Student: The target is GMP synthase from Daphnia, possibly a single domain of it: MEELYAALVYRDQLDFEIVPANQVPQSLLESPGRCGYIPSMPGVRYRFLGVGTNQNELRMMALNVLVDEVEYMFGFNPQPHRTRNRG

The starting antibody Fv is: VH: QVQLVQSGAEVKKPGASVKVSCKASGYTFEYYRMNWVRQATGQGLEWMGGMLAAYDLPGYAQKFQGRVTMTTNTAISTAYMELSSLRSEDTAVYYCVRKVYIETGRQIVLRYDPWGQGTLVTVSS VL: QSVLTQPPSASGTPGQRVTISCSGSSSNIGSYSVSWYQQLPGTAPKLLIYSNNNRASGVPDRFSGSKSGTSASLAIGGLQSEDEADYYCAASDSSLNAPLVFGGGTRLTVL

Structure prediction before any mutation:
């Protein structure tokens, strides 16, 4: 049986990660699009996008969501004056 | 293999609304912004807006703000564009098109493809 | 009027090289990548060039794109009758806060 992976987007860090699905709390796995936290790094949040066995497909999904969020936050002439999104 | 199929032509009277659908297949629909572009007869292409279904997050061109609504039904991988208070100058072919970022080596490259086949909307008295 | 200015028409004879210009500003072409679309009569636009000079899959190598400053150019070498179409440049524009703005289009006639 192929290993199941999860796509995580770190909006504040402008990054994403593909991890084994067992690293994501079960309650969050049931709610794609919701945010989780990394206990060892306070203040670092991620958005859980979904699971799958194809890591390249998950990477494409995460990339597209991340870039779209950056464009949304900063417009097409982004001139950020803050390091964190006020939401 | 990625395909966008739009609903059929519409004829509307001034003041009415129209809702065009765009059914996607061959990719994970909700994580790629779906855009809408129109083309009046004998004229150029005009971007109207786009919708990211995963976050229910529309963005509209300033010209259409207040008249356009973009929604989705992710269960059937379908995007919708509704334009209200129609006028004769809204007569156009309306296209959906997928926005995609592709990682090529160390570059991130923006593409708009594929395009739907287009939906003719005619507004006449 | 579009913030991206194209000549309304262009023409050439089979075998010739034709260029189509797209003039913009620092808020669009000067800051963002340019794409080009071909629209054959009665059909949807088709991606031709993306990221300034990359050909989309299936596009012959006689099509090429370039960008300099706030202007872009589409070149078509070895002109063929099937190249008769409308051509559009496109880019993002920060002053309009628009992710996609098209030029006015150029109707290419093959004589």
């Amino acid at each position: 049986m192929e290993e199941l992976y999860a796509a995580l987007v770190y909006r504040d860090q402008l990054d994403f990660e593909i991890v084994p699905a067992n690293q994501v709390p079960q309650s969050l796995l049931e709610s794609p699009g919701r945010c989780g936290y990394i206990p060892s790094m306070p203040g670092v949040r991620y958005r859980f996008l979904g699971v799958g066995t194809n890591q390249n497909e998950l990477r494409m999904m995460a990339l597209n969501v991340l870039v779209d969020e950056v464009e949304y936050m900063f417009g097409f002439n982004p001139q950020p004056h803050r390091t964190r999104n006020r939401g | 293999q990625v395909q966008l199929v739009q609903s059929g032509a519409e004829v509307k009277k001034p003041g009415a609304s129209v809702k065009v659908s765009c059914k996607a297949s061959g990719y994970t629909f909700e994580y790629y912004r779906m855009n809408w572009v129109r083309q009046a007869t004998g004229q150029g292409l005009e971007w109207m807006g786009g919708m990211l279904a995963a976050y229910d997050l529309p963005g509209y061109a300033q010209k259409f703000q207040g008249r356009v609504t973009m929604t989705t039904n992710t269960a059937i991988s379908t995007a919708y564009m509704e334009l209200s208070s129609l006028r004769s100058e809204d007569t156009a072919v309306y296209y959906c098109v997928r926005k995609v970022y592709i990682e090529t080596g160390r570059q991130i490259v923006l593409r708009y493809d594929p395009w739907g086949q287009g939906t003719l909307v005619t507004v006449s008295s | 009027q579009s913030v991206l200015t194209q000549p309304p028409s262009a023409s050439g004879t089979p075998g010739q090289r034709v260029t189509i210009s797209c003039s913009g500003s620092s808020s669009n072409i000067g800051s963002y990548s340019v794409s080009w679309y071909q629209q054959l009569p009665g059909t949807a636009p088709k991606l031709l060039i993306y990221s300034n000079n990359n050909r989309a899959s299936g596009v012959p190598d006689r099509f090429s794109g370039s960008k300099s400053g706030t202007s872009a150019s589409l070149a078509i070498g070895g002109l063929q009758s099937e190249d008769e179409a409308d051509y559009y440049c496109a880019a993002s524009d920060s002053s309009l806060n628009a992710p996609l703005v098209f030029g006015g289009g150029t109707r290419l006639t093959v004589l």

Tutor: Every structure and every mutation's effect discussed here is predicted by computer, not measured.

Student: Numbering sequentially along each chain, where does heavy-chain Y32Q stand against the reference, our best design so far?

Tutor: Behind it, by prediction. In CDR-H1, Tyr32 rests against the target's helical Met60 and Asn64. Glutamine keeps only Asn64, and heavy-chain Thr28 loses its hydrogen bond to the target's Glu57. The ring probably covers the nonpolar methionine better.

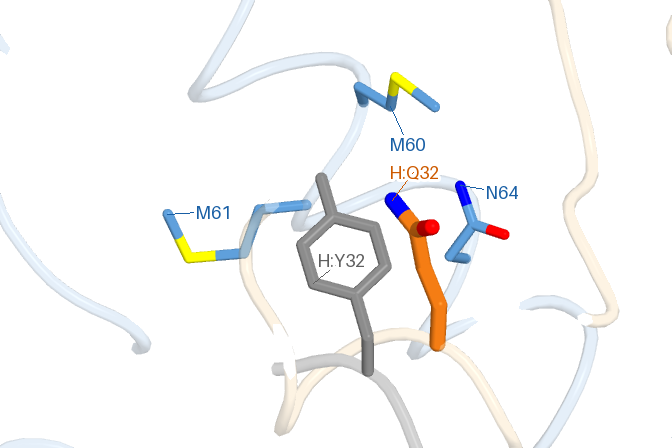
Heavy-chain Y32Q near Met60, Met61 and Asn64, with the old side chain gray, the new one orange and target residues blue. These views use one predicted model apiece and draw its polar contacts as dashes; the text goes by what most predictions agree on, which may be fewer bonds.

Student: What does light-chain N97D do to the strength of the complex?

Tutor: Nothing notable is predicted. Like asparagine, aspartate at this CDR-L3 position hydrogen-bonds to the backbone of the target's loop residue Phe76. It adds contact with Phe76 and Asn77, without evident benefit.

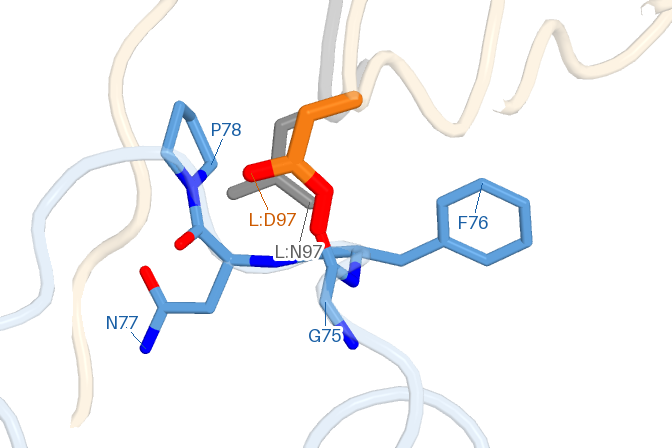
Light-chain N97D beside target Gly75, Phe76, Asn77 and Pro78.

Student: Would the antibody bind better or worse after light-chain N97R?

Tutor: Neither, it should be similar. Arginine gives up the hydrogen bond and lies against the target's Gly75. With either charge tolerated, this position seems undemanding, and Asn97 stays.

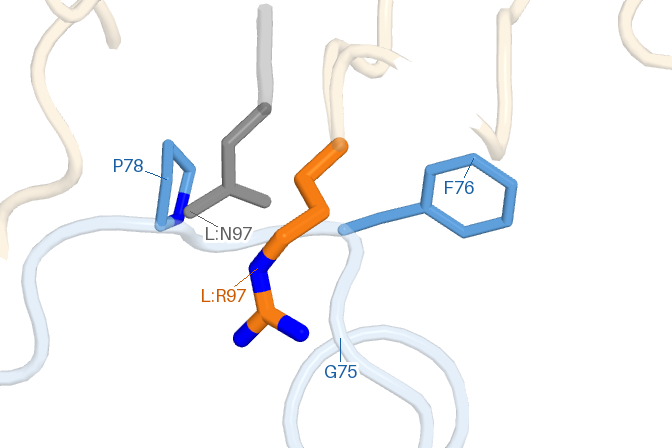
Light-chain N97R beside target Gly75, Phe76 and Pro78.

Student: Where does the candidate with heavy-chain R33S+K99R stand?

Tutor: Far behind in the prediction. Arg33 in CDR-H1 and Lys99 in CDR-H3 form salt bridges with the target's Asp68 and Glu71. The candidate has no reliable placement, so its contacts are unknown. Serine removes a charge and arginine reshapes one, but their effects cannot be separated.

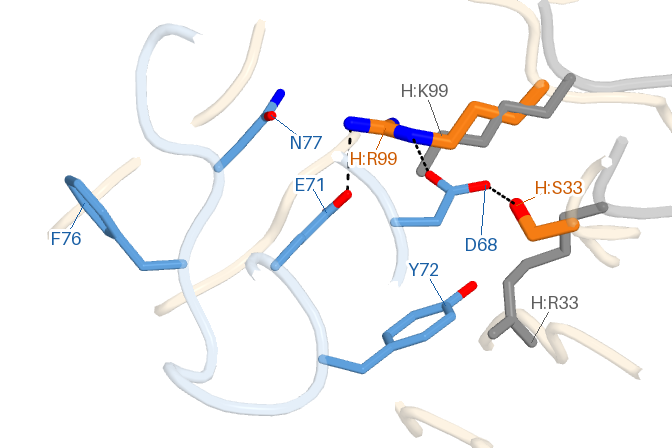
Heavy-chain R33S+K99R with target Asp68, Glu71, Tyr72, Phe76 and Asn77.

Student: How does heavy-chain Y31W affect the complex?

Tutor: It is predicted to weaken it. Tryptophan keeps tyrosine's hydrogen bond to the target's Leu49 backbone and its packing with Leu49, Met61 and Val65. Heavy-chain Thr28 loses its bond to the target's Glu57, but the contacts offer no clear explanation.

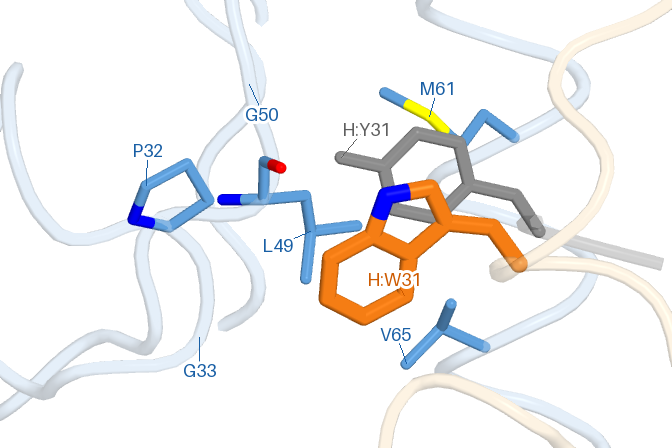
Heavy-chain Y31W among target Pro32, Gly33, Leu49, Gly50, Met61 and Val65.

Student: Better or worse after heavy-chain L57A?

Tutor: Neither, by prediction. Leucine in CDR-H2 touches the target's Tyr72 and alanine falls short, so that contact seems to contribute little. The starting design remains the reference.

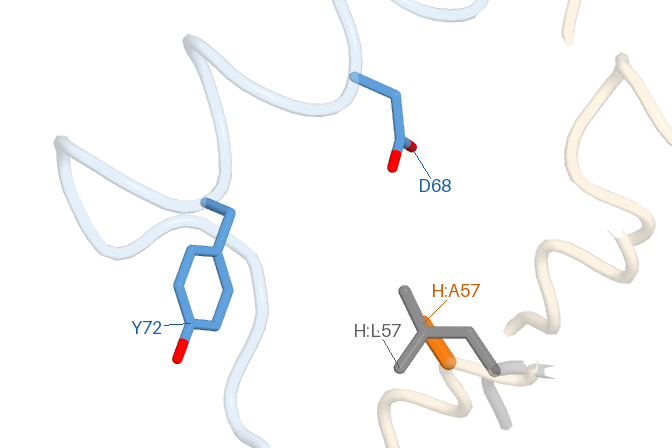
Heavy-chain L57A near target Asp68 and Tyr72.

Student: Where does heavy-chain A54Y land?

Tutor: Ahead, as modelled, so it becomes the reference. Alanine makes no lasting contact from CDR-H2. Tyrosine reaches the target's Leu49 and Val65 and hydrogen-bonds to the backbone of its strand residues Gly33 and Phe48. A ring with a polar tip apparently suits this mixed surface, outweighing the lost contacts of heavy-chain Thr28 with Glu57 and Leu57 with Tyr72.

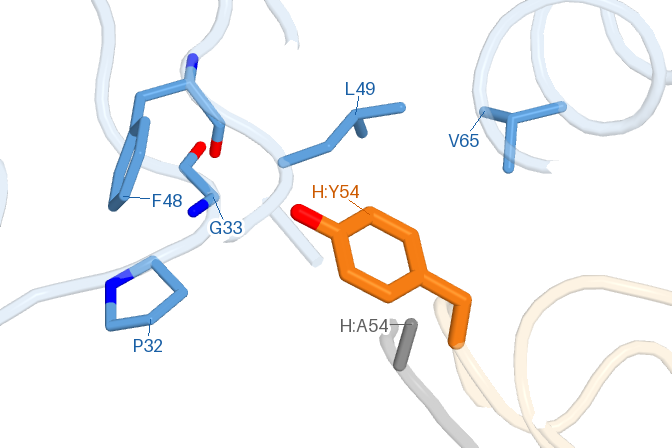
Heavy-chain A54Y with target Pro32, Gly33, Phe48, Leu49 and Val65.

Student: What does heavy-chain Y55R do to binding?

Tutor: Little, in the prediction, so Tyr55 stays. Tyrosine hydrogen-bonds to the target's Arg47 and Glu69 and touches Val65. Arginine forms a salt bridge with Glu69 but approaches the target's like-charged Arg11, while heavy-chain Tyr54 loses its strand contacts. Gains and losses may cancel.

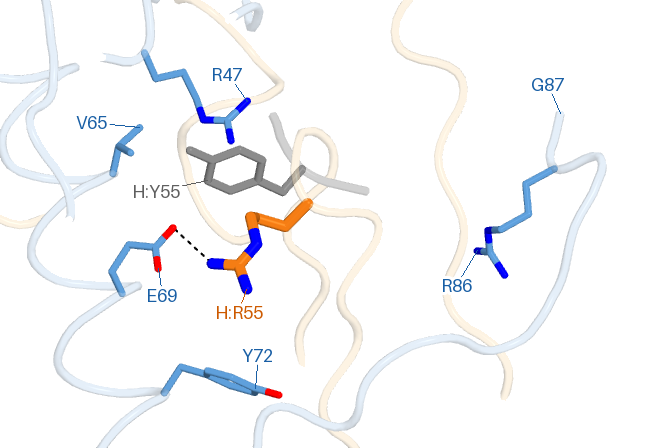
Heavy-chain Y55R with target Arg47, Val65, Glu69, Tyr72, Arg86 and Gly87.

Student: Would heavy-chain V100Q help or hurt?

Tutor: It is expected to hurt. Valine in CDR-H3 just grazes the target's Met60 and Asn64, and glutamine only Asn64. Heavy-chain Tyr32 also leaves Met60, so valine may help by supporting that ring.

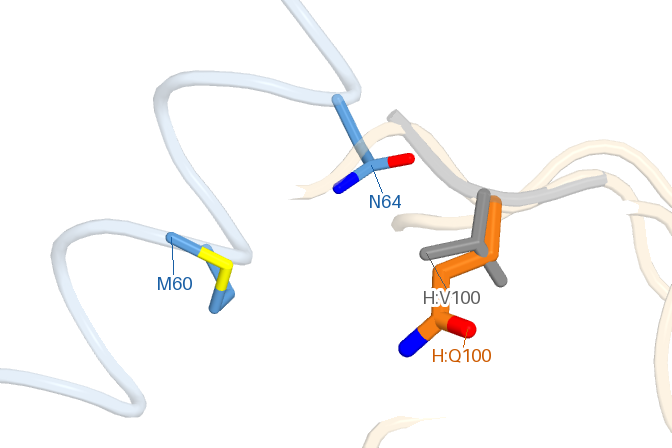
Heavy-chain V100Q near target Met60 and Asn64.

Student: How does heavy-chain L52D compare?

Tutor: It is predicted to fall far behind, with no trustworthy arrangement of the complex. Leu52 in CDR-H2 lies against the target's Asp68. Aspartate there would plausibly repel it and disturb its salt bridge with heavy-chain Arg33.

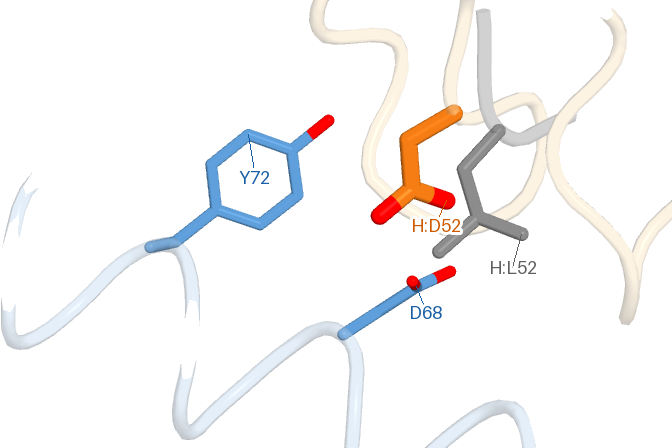
Heavy-chain L52D near target Asp68 and Tyr72.

Student: What do heavy-chain Y54A+I102T do to the complex?

Tutor: They weaken it, as computed. Alanine surrenders Tyr54's packing and backbone hydrogen bonds. In CDR-H3, threonine settles against the target's Met60, which isoleucine only brushes. The earlier gain from A54Y points to the missing ring, though threonine's share is unknown.

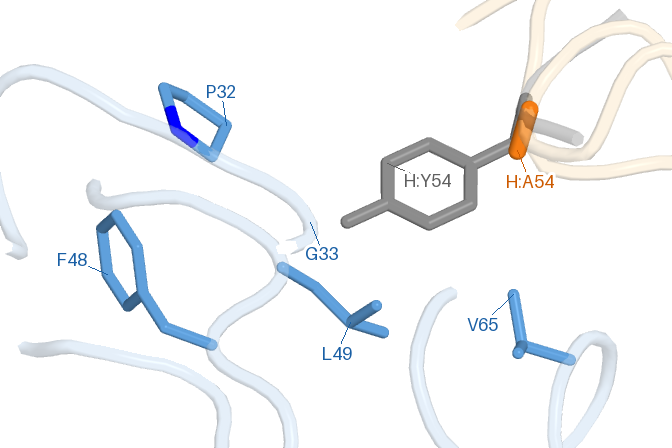
Heavy-chain Y54A with target Pro32, Gly33, Phe48, Leu49 and Val65.

Student: Better or worse with heavy-chain T28M?

Tutor: It should be similar. Either side chain at this CDR-H1 position touches the target's Glu57 and Met61, so extra length seems to add nothing. The A54Y design remains the reference.

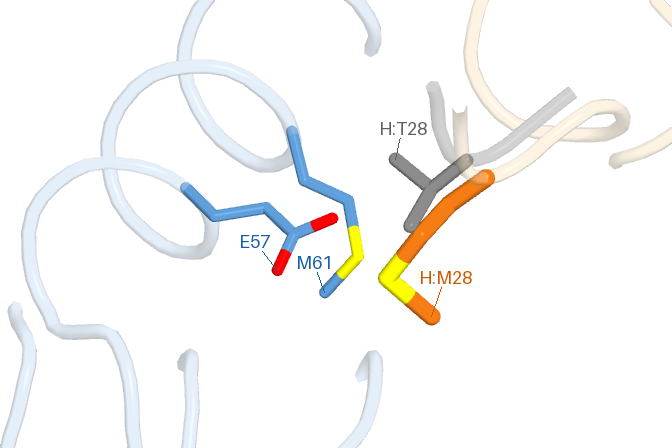
Heavy-chain T28M beside target Glu57 and Met61.

Student: Where does heavy-chain L52V+Y55R stand?

Tutor: Ahead by prediction, making it the new reference. Valine draws back from the target's Asp68, and Arg55 lies against Glu69, still near Arg11. The antibody shifts: heavy-chain Tyr54 trades its strand contacts for packing and a hydrogen bond with Glu69, and heavy-chain Tyr32 gains Met61. Since Y55R alone changes little, the smaller valine may permit a better fit.

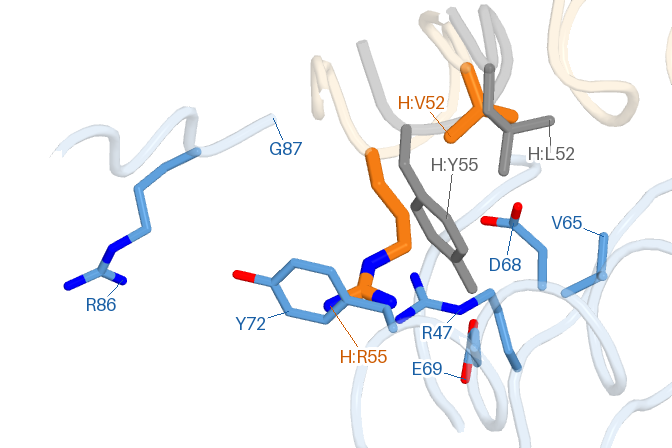
Heavy-chain L52V+Y55R with target Arg47, Val65, Asp68, Glu69, Tyr72, Arg86 and Gly87.

Student: What does heavy-chain R55Y do now?

Tutor: It weakens the modelled complex. Tyrosine touches the target's Val65 and Glu69 and hydrogen-bonds to the Val65 backbone, but heavy-chain Tyr54 loses Glu69 and heavy-chain Tyr32 loses Met61. Arginine thus appears to help when paired with Val52, and it stays.

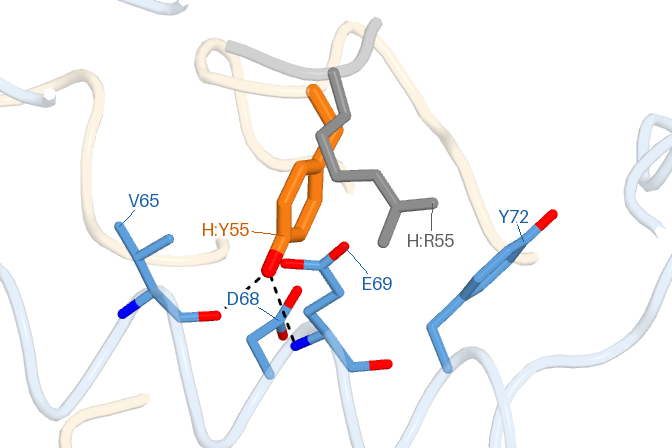
Heavy-chain R55Y with target Val65, Asp68, Glu69 and Tyr72.

Student: Would binding be better or worse after heavy-chain Y32A+V100E?

Tutor: Much worse, the prediction says. Alanine abandons Tyr32's contacts with the target's Met60, Met61 and Asn64, including a hydrogen bond to the Met61 backbone. Glutamate only skims Asn64, and heavy-chain Tyr101 slips off the target's Leu63. Glutamine is unfavorable at each mutated position, so both changes may contribute.

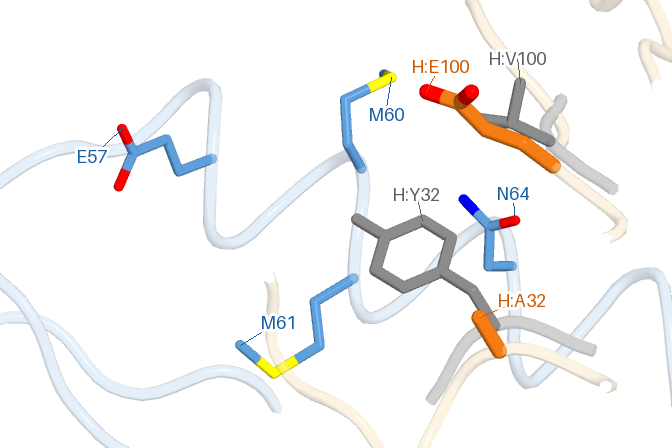
Heavy-chain Y32A+V100E with target Glu57, Met60, Met61 and Asn64.

Student: And where does heavy-chain Y31F+P58V stand?

Tutor: Behind, as predicted. Phenylalanine keeps the nonpolar packing but has no hydroxyl for the target's Leu49 backbone. Position 58 in CDR-H2 hardly reaches the target's Gln79 with either residue, and heavy-chain Tyr54 moves off Glu69. The missing hydroxyl is a plausible cause, but neither mutation is tested alone.

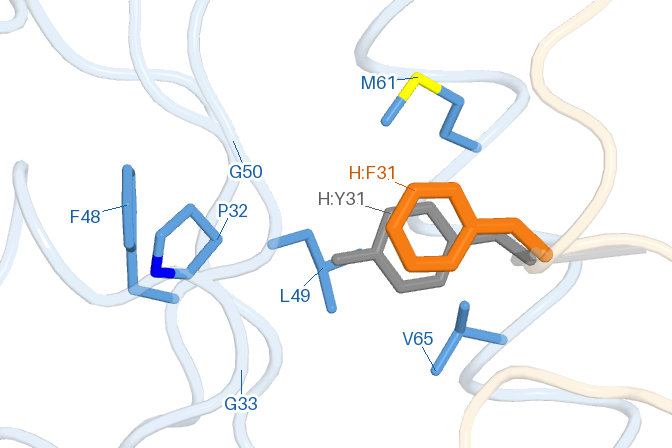
Heavy-chain Y31F with target Pro32, Gly33, Phe48, Leu49, Gly50, Met61 and Val65.

Student: Which design is best overall?

Tutor: The one carrying heavy-chain L52V+A54Y+Y55R. It is predicted to bind far better than the start, with moderate confidence in its interface: VH: QVQLVQSGAEVKKPGASVKVSCKASGYTFEYYRMNWVRQATGQGLEWMGGMVAYRDLPGYAQKFQGRVTMTTNTAISTAYMELSSLRSEDTAVYYCVRKVYIETGRQIVLRYDPWGQGTLVTVSS VL: QSVLTQPPSASGTPGQRVTISCSGSSSNIGSYSVSWYQQLPGTAPKLLIYSNNNRASGVPDRFSGSKSGTSASLAIGGLQSEDEADYYCAASDSSLNAPLVFGGGTRLTVL

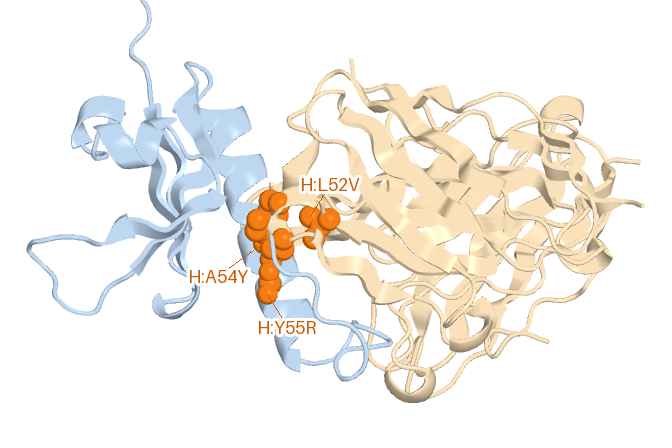
The whole final complex, target pale blue and antibody pale orange, with side chains that differ from the start as orange spheres.

Student: What does this target want from a binder?

Tutor: The predictions favor aromatic cover for its helical face and positive partners for its acids. Heavy-chain Tyr31 covers Leu49, Met61 and Val65, Tyr32 covers Met60, Met61 and Asn64, and Tyr54 meets Arg47, Val65 and Glu69, each also hydrogen-bonding. Heavy-chain Arg33 and Lys99 pair with Asp68 and Glu71, while Arg55 near Glu69 helps alongside a small, nonpolar Val52.

Heavy-chain Tyr101 against Leu63, Val67 and Glu71, and light-chain Tyr32, Ser92 and Pro99 around Phe76, complete the interface but are untested. Heavy-chain positions 28 and 57 and light-chain 97 tolerate the changes tried.

The predictions disfavor negative charge beside the target's Asp68, altering heavy-chain Arg33 and Lys99 together, replacing heavy-chain Tyr31, Tyr32 or Tyr54, and long polar side chains in place of heavy-chain Val100.